User: The target is a DUF7793 domain-containing protein from Flavobacteriaceae: MGSFIENEFAEFWISDGILFFVYKPNTIVDFKAAEKIVADRLKLQDEKAFPVFCDTRGIKDVNKEARDYLAKQGSTLAIAVAFLVNFPLNEAIAQFYVKTNKPLVPTKVFTIKDEAMDFLKSFLY

The starting binder is a nanobody: EVQLVESGGGLVQAGGSLRLFCAASGFTFSDSGFAWLRQAPGKRREWVAYINPDGRTHYADSVRDRFTISRDNAKNTVSLQMNSLKPEDTAIYFCAAYEPGGGGRRSSGGVDLHWGQGTQVTVSS

A model of the two together, with the target as the first chain:
């Protein structure tokens, strides 16, 4: 089976050429958490790039320092990113953020997992 | 000795067209995905267009319907046709290659990321 890493904040694994990144329930992401999350994701990737599925539904809060860090470092070794979010309002806010920050890689926000997976698979096939 | 060499950059008036080329060597072209990215002075590098090995394409919203990415597997080249150019399209344009890991294993492969040195595009009013 594929590789797996878990820390206090998230679970990471590789399956069928896609990196899965799932936040744990009620996770608060400050700067140190953001650093650990990026470090563990990159450790799992072992210098290879992947399309990334990021399930954000477990996030309770993300402070400014963490958002700034993730905006700069969060797409390192990603081919594309799909964010899965809980609610239509959160989707609208996330969509606006993605459009105004000109992401370093193709990046989209979804409320339906199957649509996120279809998007990511288009970078493999 | 992987190489990506961009060409076709230059000065063009607003509303004009320009075609960029990326010549690739040192890896299996037909198995690889390719992207164009750009970096304007003082700005972060942003993705512009992507083409996967099967010819599926993705475009950033800012260039959709104006730019076309294409690939020629026989010549090992990727191109970017840029129409209706605007001053905000002024940037250094980079070719990137997304080379699958050896052995073709999907679940553990990921891609190696290769970059060109870039070609300058300047759009004057």
């Amino acid at each position: 089976m594929g590789s797996f890493i878990e820390n206090e904040f998230a679970e990471f694994w590789i399956s069928d050429g896609i990196l899965f990144f799932v936040y744990k329930p009620n996770t608060i992401v400050d700067f140190k958490a953001a650093e650990k999350i990026v470090a563990d994701r990159l450790k799992l990737q072992d210098e290879k790039a992947f399309p990334v599925f990021c399930d954000t539904r477990g996030i309770k809060d993300v402070n400014k320092e963490a958002r700034d860090y993730l905006a700069k470092q969060g797409s390192t070794l990603a081919i594309a990113v799909a964010f899965l979010v809980n609610f239509p309002l959160n989707e609208a806010i996330a969509q606006f953020y993605v459009k105004t920050n000109k992401p370093l890689v193709p990046t989209k926000v979804f409320t339906i997992k199957d649509e996120a997976m279809d998007f990511l698979k288009s970078f493999l096939y | 000795e992987v190489q990506l060499v961009e060409s076709g950059g230059g000065l063009v008036q607003a509303g004009g067209s320009l075609r960029l080329f990326c010549a690739a060597s040192g890896f299996t072209f037909s198995d690889s995905g390719f992207a164009w990215l750009r970096q304007a002075p003082g700005k972060r590098r942003e993705w512009v267009a992507y083409i996967n090995p099967d010819g599926r394409t993705h475009y950033a919203d800012s260039v959709r319907d104006r730019f076309t990415i294409s690939r020629d597997n026989a010549k090992n080249t990727v191109s970017l046709q840029m129409n209706s150019l605007k001053p905000e399209d002024t940037a250094i344009y980079f070719c990137a290659a997304y080379e699958p890991g050896g052995g073709g294993r999907r679940s553990s492969g990921g891609v190696d990321l290769h970059w060109g040195q870039g070609t300058q595009v300047t759009v004057s009013s």

Where do they meet?

Expert: The structures and binding changes described here are computed predictions, not observations. Numbering is sequential along each chain, not by an antibody scheme.

The binder's framework residue Trp47 lies against the target loop Leu104 to Pro106. In CDR2, Tyr50, Asn52 and His58 gather around target Ser122 and Phe123, at the end of a helix. CDR3 reaches target Lys48, Ala49, Ile79 and Tyr125. Each variant is compared with the template, the best design so far.

User: If the S107W/D112N variant were built, would it beat the starting design?

Expert: Most likely, yes, by the prediction, and it becomes the template. Binder Ser107 only grazes target Gly17, whereas the broad Trp107 ring rests on target Leu124 and Tyr125 and hydrogen-bonds to the Leu124 backbone. Asn112 trades the aspartate's salt bridge with target Lys48 for a hydrogen bond. The added packing may help, but neither replacement is tested alone.

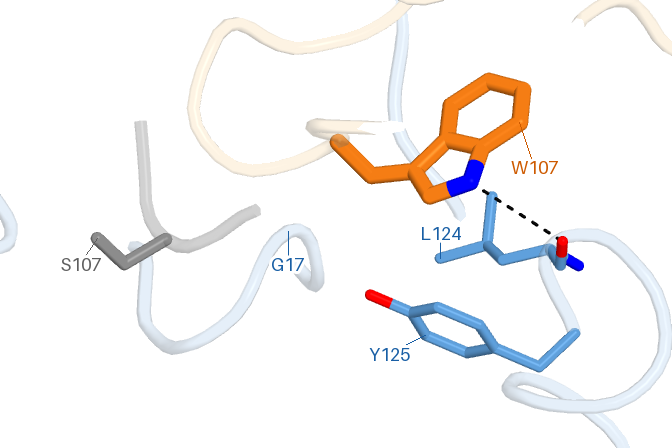
S107W near target Gly17, Leu124 and Tyr125, with the old binder laid onto the new pose, the old side chain gray, the new one orange and target residues blue. Dashes in these pictures mark polar contacts in a single prediction; the description keeps to bonds found in a majority of the models.

User: Is the effect of Y98W on affinity enhancing, neutral or detrimental?

Expert: Detrimental, as modelled, so Tyr98 stays. Either ring at this CDR3 position touches target Ile79, but binder Asn52 and Trp107 lose their hydrogen bonds to the backbone of target Tyr125 and Leu124, respectively. Despite some new packing elsewhere, the bulkier ring may unsettle the fit.

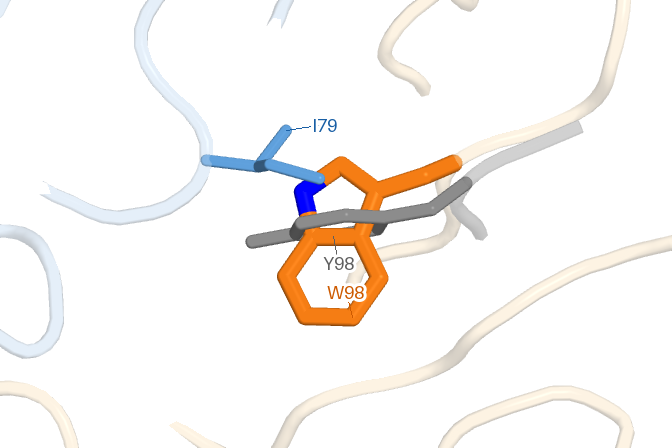
Y98W beside target Ile79.

User: How would N52Y/Y98E change engagement with the target?

Expert: It is predicted to weaken engagement greatly, and the template stands. Binder Asn52 hydrogen-bonds to the backbone of target Ser122 and Tyr125, while Tyr98 covers target Ile79. The variant has no reliable placement, so its contacts are unknown. A charged glutamate beside nonpolar isoleucine is a plausible cost, though the replacements cannot be judged separately.

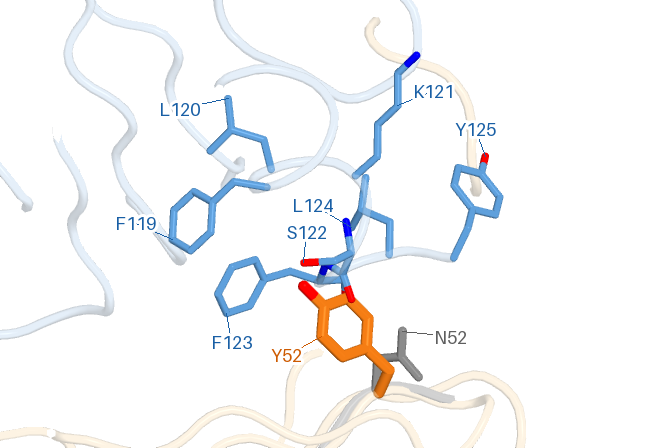
N52Y laid onto the template's pose, near target Phe119 to Tyr125.

User: Is binding gained or reduced with H58D/Y98P?

Expert: Predicted binding is sharply reduced, and neither replacement is kept. Binder His58 contacts target Phe119 and Phe123 and hydrogen-bonds to Ser122. Aspartate would put a charge by those rings, while proline at 98 would remove the ring against target Ile79 and constrain CDR3. Either could hurt, but no trustworthy pose emerges to show how.

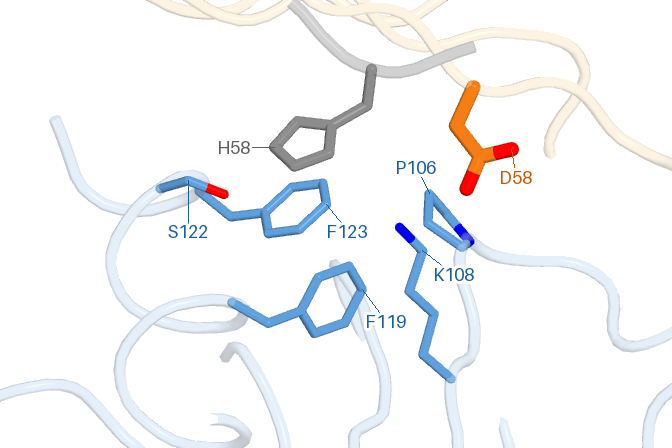
H58D near target Phe119, Ser122 and Phe123.

User: Which binds more tightly, the Y50R/L113F variant or the template?

Expert: The template, by a wide computed margin. Its Tyr50 leans on target Phe123 and hydrogen-bonds to that residue's backbone, and its CDR3 Leu113 touches target Ala49. The variant cannot be placed with confidence. Flexible, charged arginine may substitute poorly for the ring, or phenylalanine may crowd its surroundings.

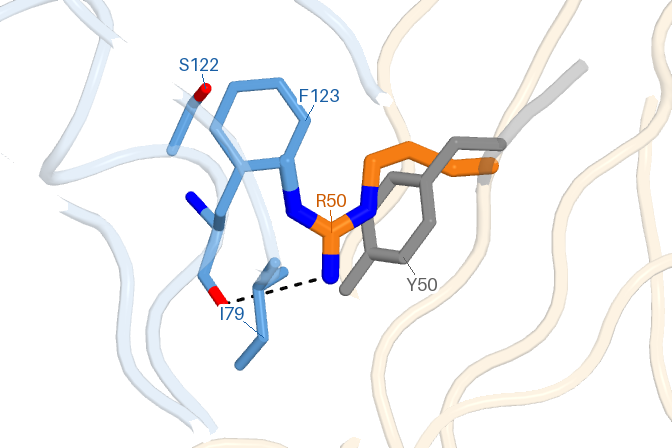
Y50R near target Ile79, Ser122 and Phe123.

User: Would a W107Y/L113N variant beat the template?

Expert: Probably not; it is predicted to fall short and is set aside. Binder Tyr107 makes no lasting contact where tryptophan reaches target Leu124 and Tyr125. Polar Asn113 only brushes target Ala49, Leu77 and Ile79, and binder Val111 loses its packing against Ile79. Thinner nonpolar contact in both places may explain the drop.

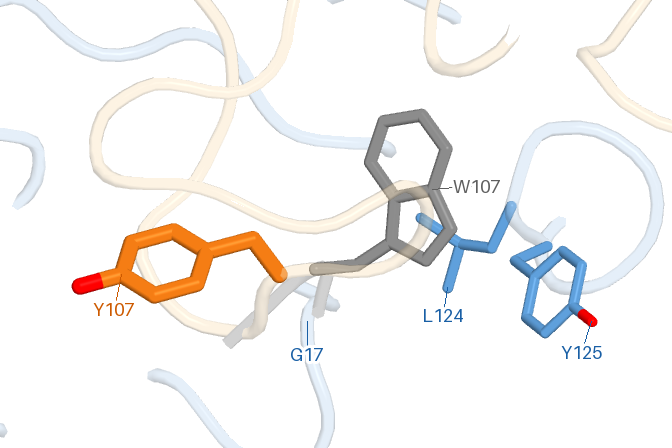
W107Y near target Gly17, Leu124 and Tyr125.

User: How would you classify the effect of Y50L/W107L on affinity?

Expert: Strongly detrimental in the prediction, so the template is unchanged. Leucine is hydrophobic, but offers neither the flat faces nor the side-chain hydrogen bonds that binder Tyr50 and Trp107 present to target Phe123 and Leu124. That explanation remains an inference, since the variant's pose is uncertain.

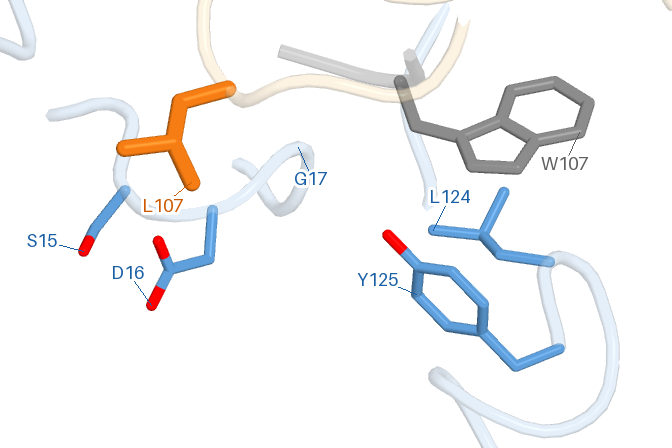
W107L laid onto the template's pose, near target Gly17, Leu124 and Tyr125.

User: What would H58N do to engagement?

Expert: It is expected to weaken engagement severely, so His58 stays. This replacement alone leaves the binder without a dependable pose. Asparagine can still form hydrogen bonds, which suggests that histidine's ring or reach matters beside target Phe119, Ser122 and Phe123.

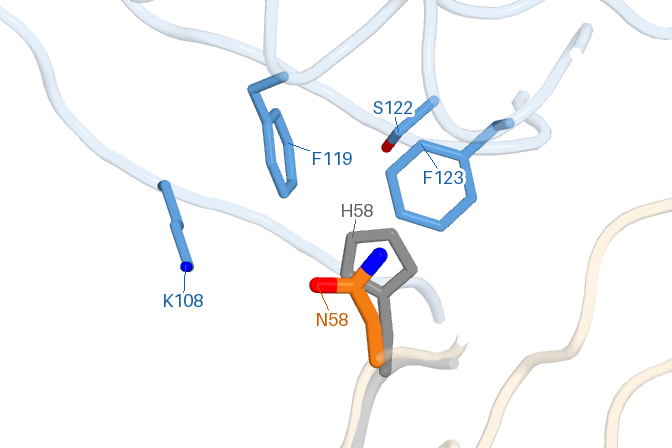
H58N near target Phe119, Ser122 and Phe123.

User: Does E99P/V111Y gain or lose binding?

Expert: It gains predicted binding and becomes the template. In CDR3, Tyr111 keeps valine's backbone hydrogen bond with target Ala49 and its contact with Ile79, while exchanging packing on Ala49 for target Leu124. Neither residue at binder position 99 holds a steady contact, though proline might stiffen the loop. Binder Leu37 and Arg45 now meet target Leu104 in place of Arg44, and Trp107 lets go of target Leu124. Tyrosine's longer reach may help, but the credit belongs to the pair.

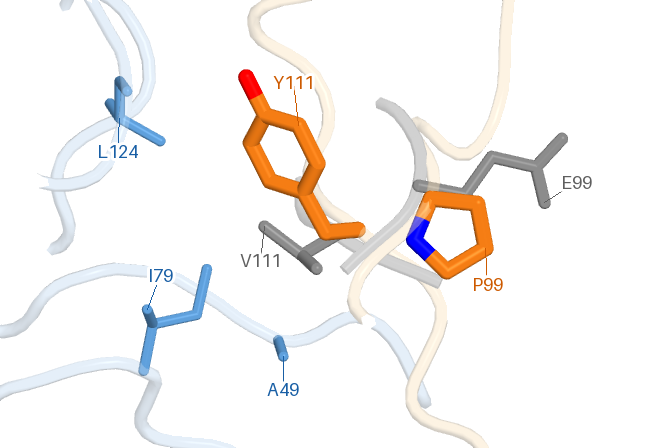
E99P/V111Y with target Ala49, Ile79 and Leu124.

User: Between the Y111F variant and the template, which binds more tightly?

Expert: Neither; they look about equivalent as modelled, and Tyr111 is retained. Phenylalanine preserves the backbone bond with target Ala49 and the packing against Ile79 and Leu124. The hydroxyl therefore seems to add little in this template.

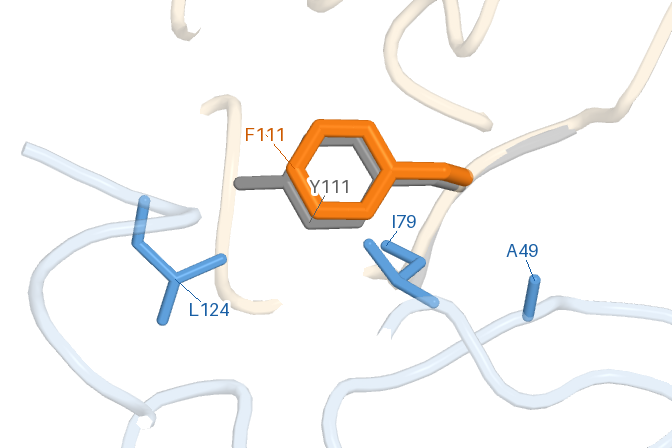
Y111F with target Ala49, Ile79 and Leu124.

User: Supposing S108P/Y111P were built, would it outdo the template?

Expert: Probably not; its predicted binding falls far short, and it is dropped. Binder position 108 loses its contact with target Asp16, and Pro111 meets target Thr76 instead of Ala49, Ile79 and Leu124. The pose shifts, and binder Tyr50 loses its hydrogen bond to target Phe123. Proline lacks both a backbone NH and an aromatic ring, which could undo the anchoring at 111, although Pro108 may contribute.

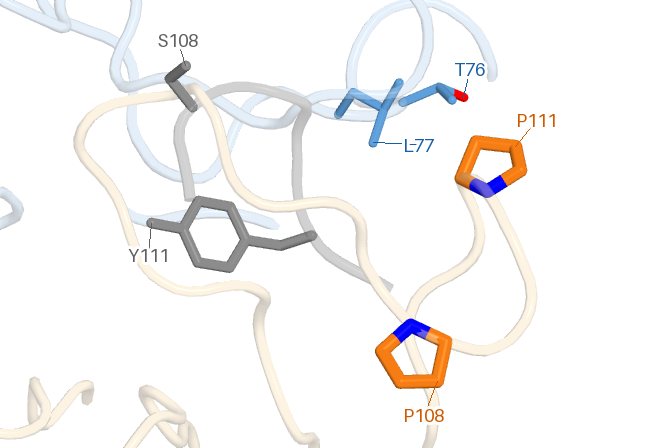
S108P/Y111P with target Thr76 and Leu77, the old binder laid onto the new pose.

User: Is Y50I/Y111L enhancing, neutral or detrimental?

Expert: Highly detrimental to computed affinity, so both tyrosines remain. In the template, both touch target Ile79, with binder Tyr50 extending to target Phe123 and Tyr111 to target Leu124. Smaller aliphatic side chains may fail to span those gaps, but the variant yields no credible pose to check.

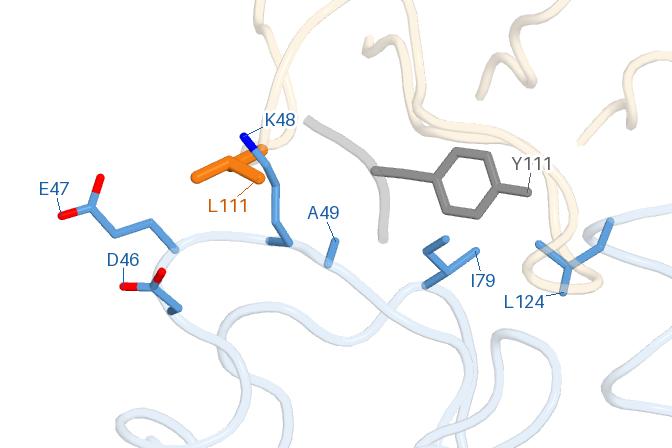
Y111L laid onto the template's pose, near target Ala49, Ile79 and Leu124.

User: How would N52F alter engagement?

Expert: It strengthens predicted engagement and gives the next template. Binder Asn52 touches target Phe123 and hydrogen-bonds to the backbone of Ser122 and Tyr125. Phe52 gives up those bonds and nestles against both Phe123 and Tyr125, suggesting that this aromatic patch rewards nonpolar contact. Its neighbours adjust too: the backbone of binder Gly33 bonds to target Tyr125, and binder Tyr50 moves its hydrogen bond from the backbone of target Phe123 to that of Ile79.

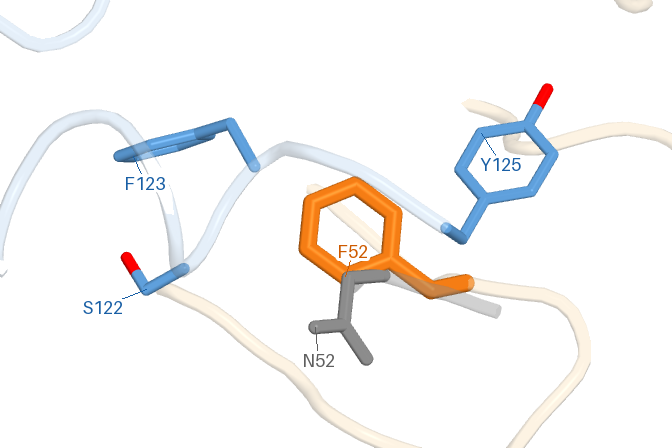
N52F with target Ser122, Phe123 and Tyr125.

User: With Y50R/Y111L, is binding gained or reduced?

Expert: Greatly reduced, according to the prediction, and the template holds. Binder Tyr50 now lies against target Ile79, Pro106 and Phe123, while Tyr111 reaches target Ile79, Leu124 and Tyr125. Removing both rings and adding a charge probably suits this largely nonpolar surface poorly, though the variant's own contacts are unresolved.

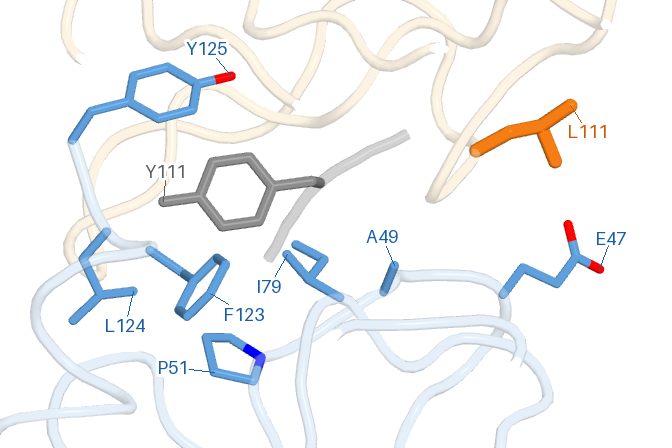
Y111L laid onto the template's pose, near target Ile79, Leu124 and Tyr125.

User: Compare G110L/Y111L with the template: which is the tighter binder?

Expert: The template is predicted to be far tighter, and is kept. Binder Gly110 skims target Lys48, Ala49 and Phe50. Leucine there might crowd that loop or restrict the binder's backbone, while Leu111 again removes the ring. No convincing pose is found, and since Y111L never appears alone, its share is unknown.

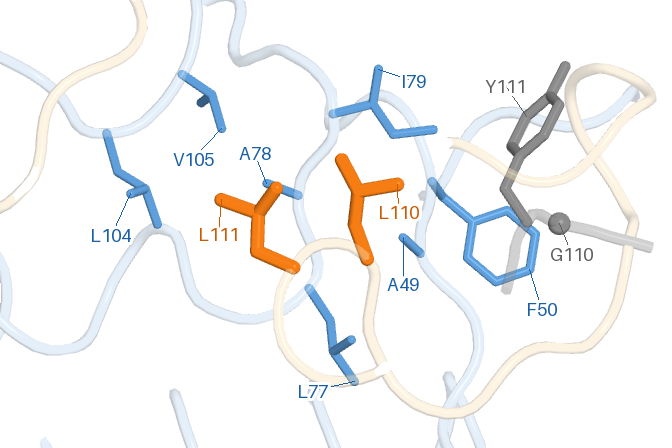
G110L/Y111L laid onto the template's pose, near target Ala49, Phe50 and Ile79.

User: Which design ranks best overall?

Expert: The one carrying N52F/E99P/S107W/V111Y/D112N. It is predicted to bind far better than the start, with a confidently modelled interface.

Its sequence is: EVQLVESGGGLVQAGGSLRLFCAASGFTFSDSGFAWLRQAPGKRREWVAYIFPDGRTHYADSVRDRFTISRDNAKNTVSLQMNSLKPEDTAIYFCAAYPPGGGGRRWSGGYNLHWGQGTQVTVSS

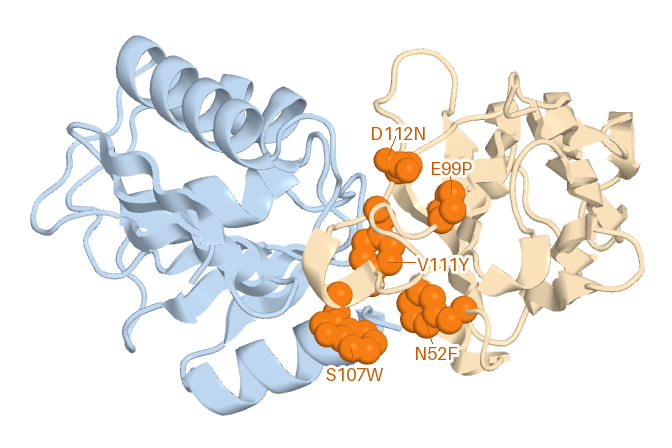
The whole final complex, with the target pale blue, the binder pale orange and side chains that differ from the start as orange spheres.

User: What does this target want from a binder?

Expert: The predictions favor aromatic side chains around target Ile79 and the terminal stretch Phe123 to Tyr125. On the binder, single replacements support phenylalanine over asparagine at 52, histidine over asparagine at 58, and tyrosine over tryptophan at 98. Position 111 appears to want a ring, with tyrosine and phenylalanine even where compared, and a backbone able to bond with target Ala49. Tyr50 also looks worth keeping, though it is only replaced alongside other residues.

Around that core, the favored design keeps binder Trp47 along target Pro103 to Pro106, and polar Asn112 at target Lys48. Binder Pro99, Trp107 and Asn112 arrive in paired replacements, so their individual value is uncertain.

The predictions disfavor variants that put charges at binder positions 50, 58 or 98, swap the interface rings for aliphatic side chains, or place proline at 98 or 111, with the caution that all of these also come from pairs.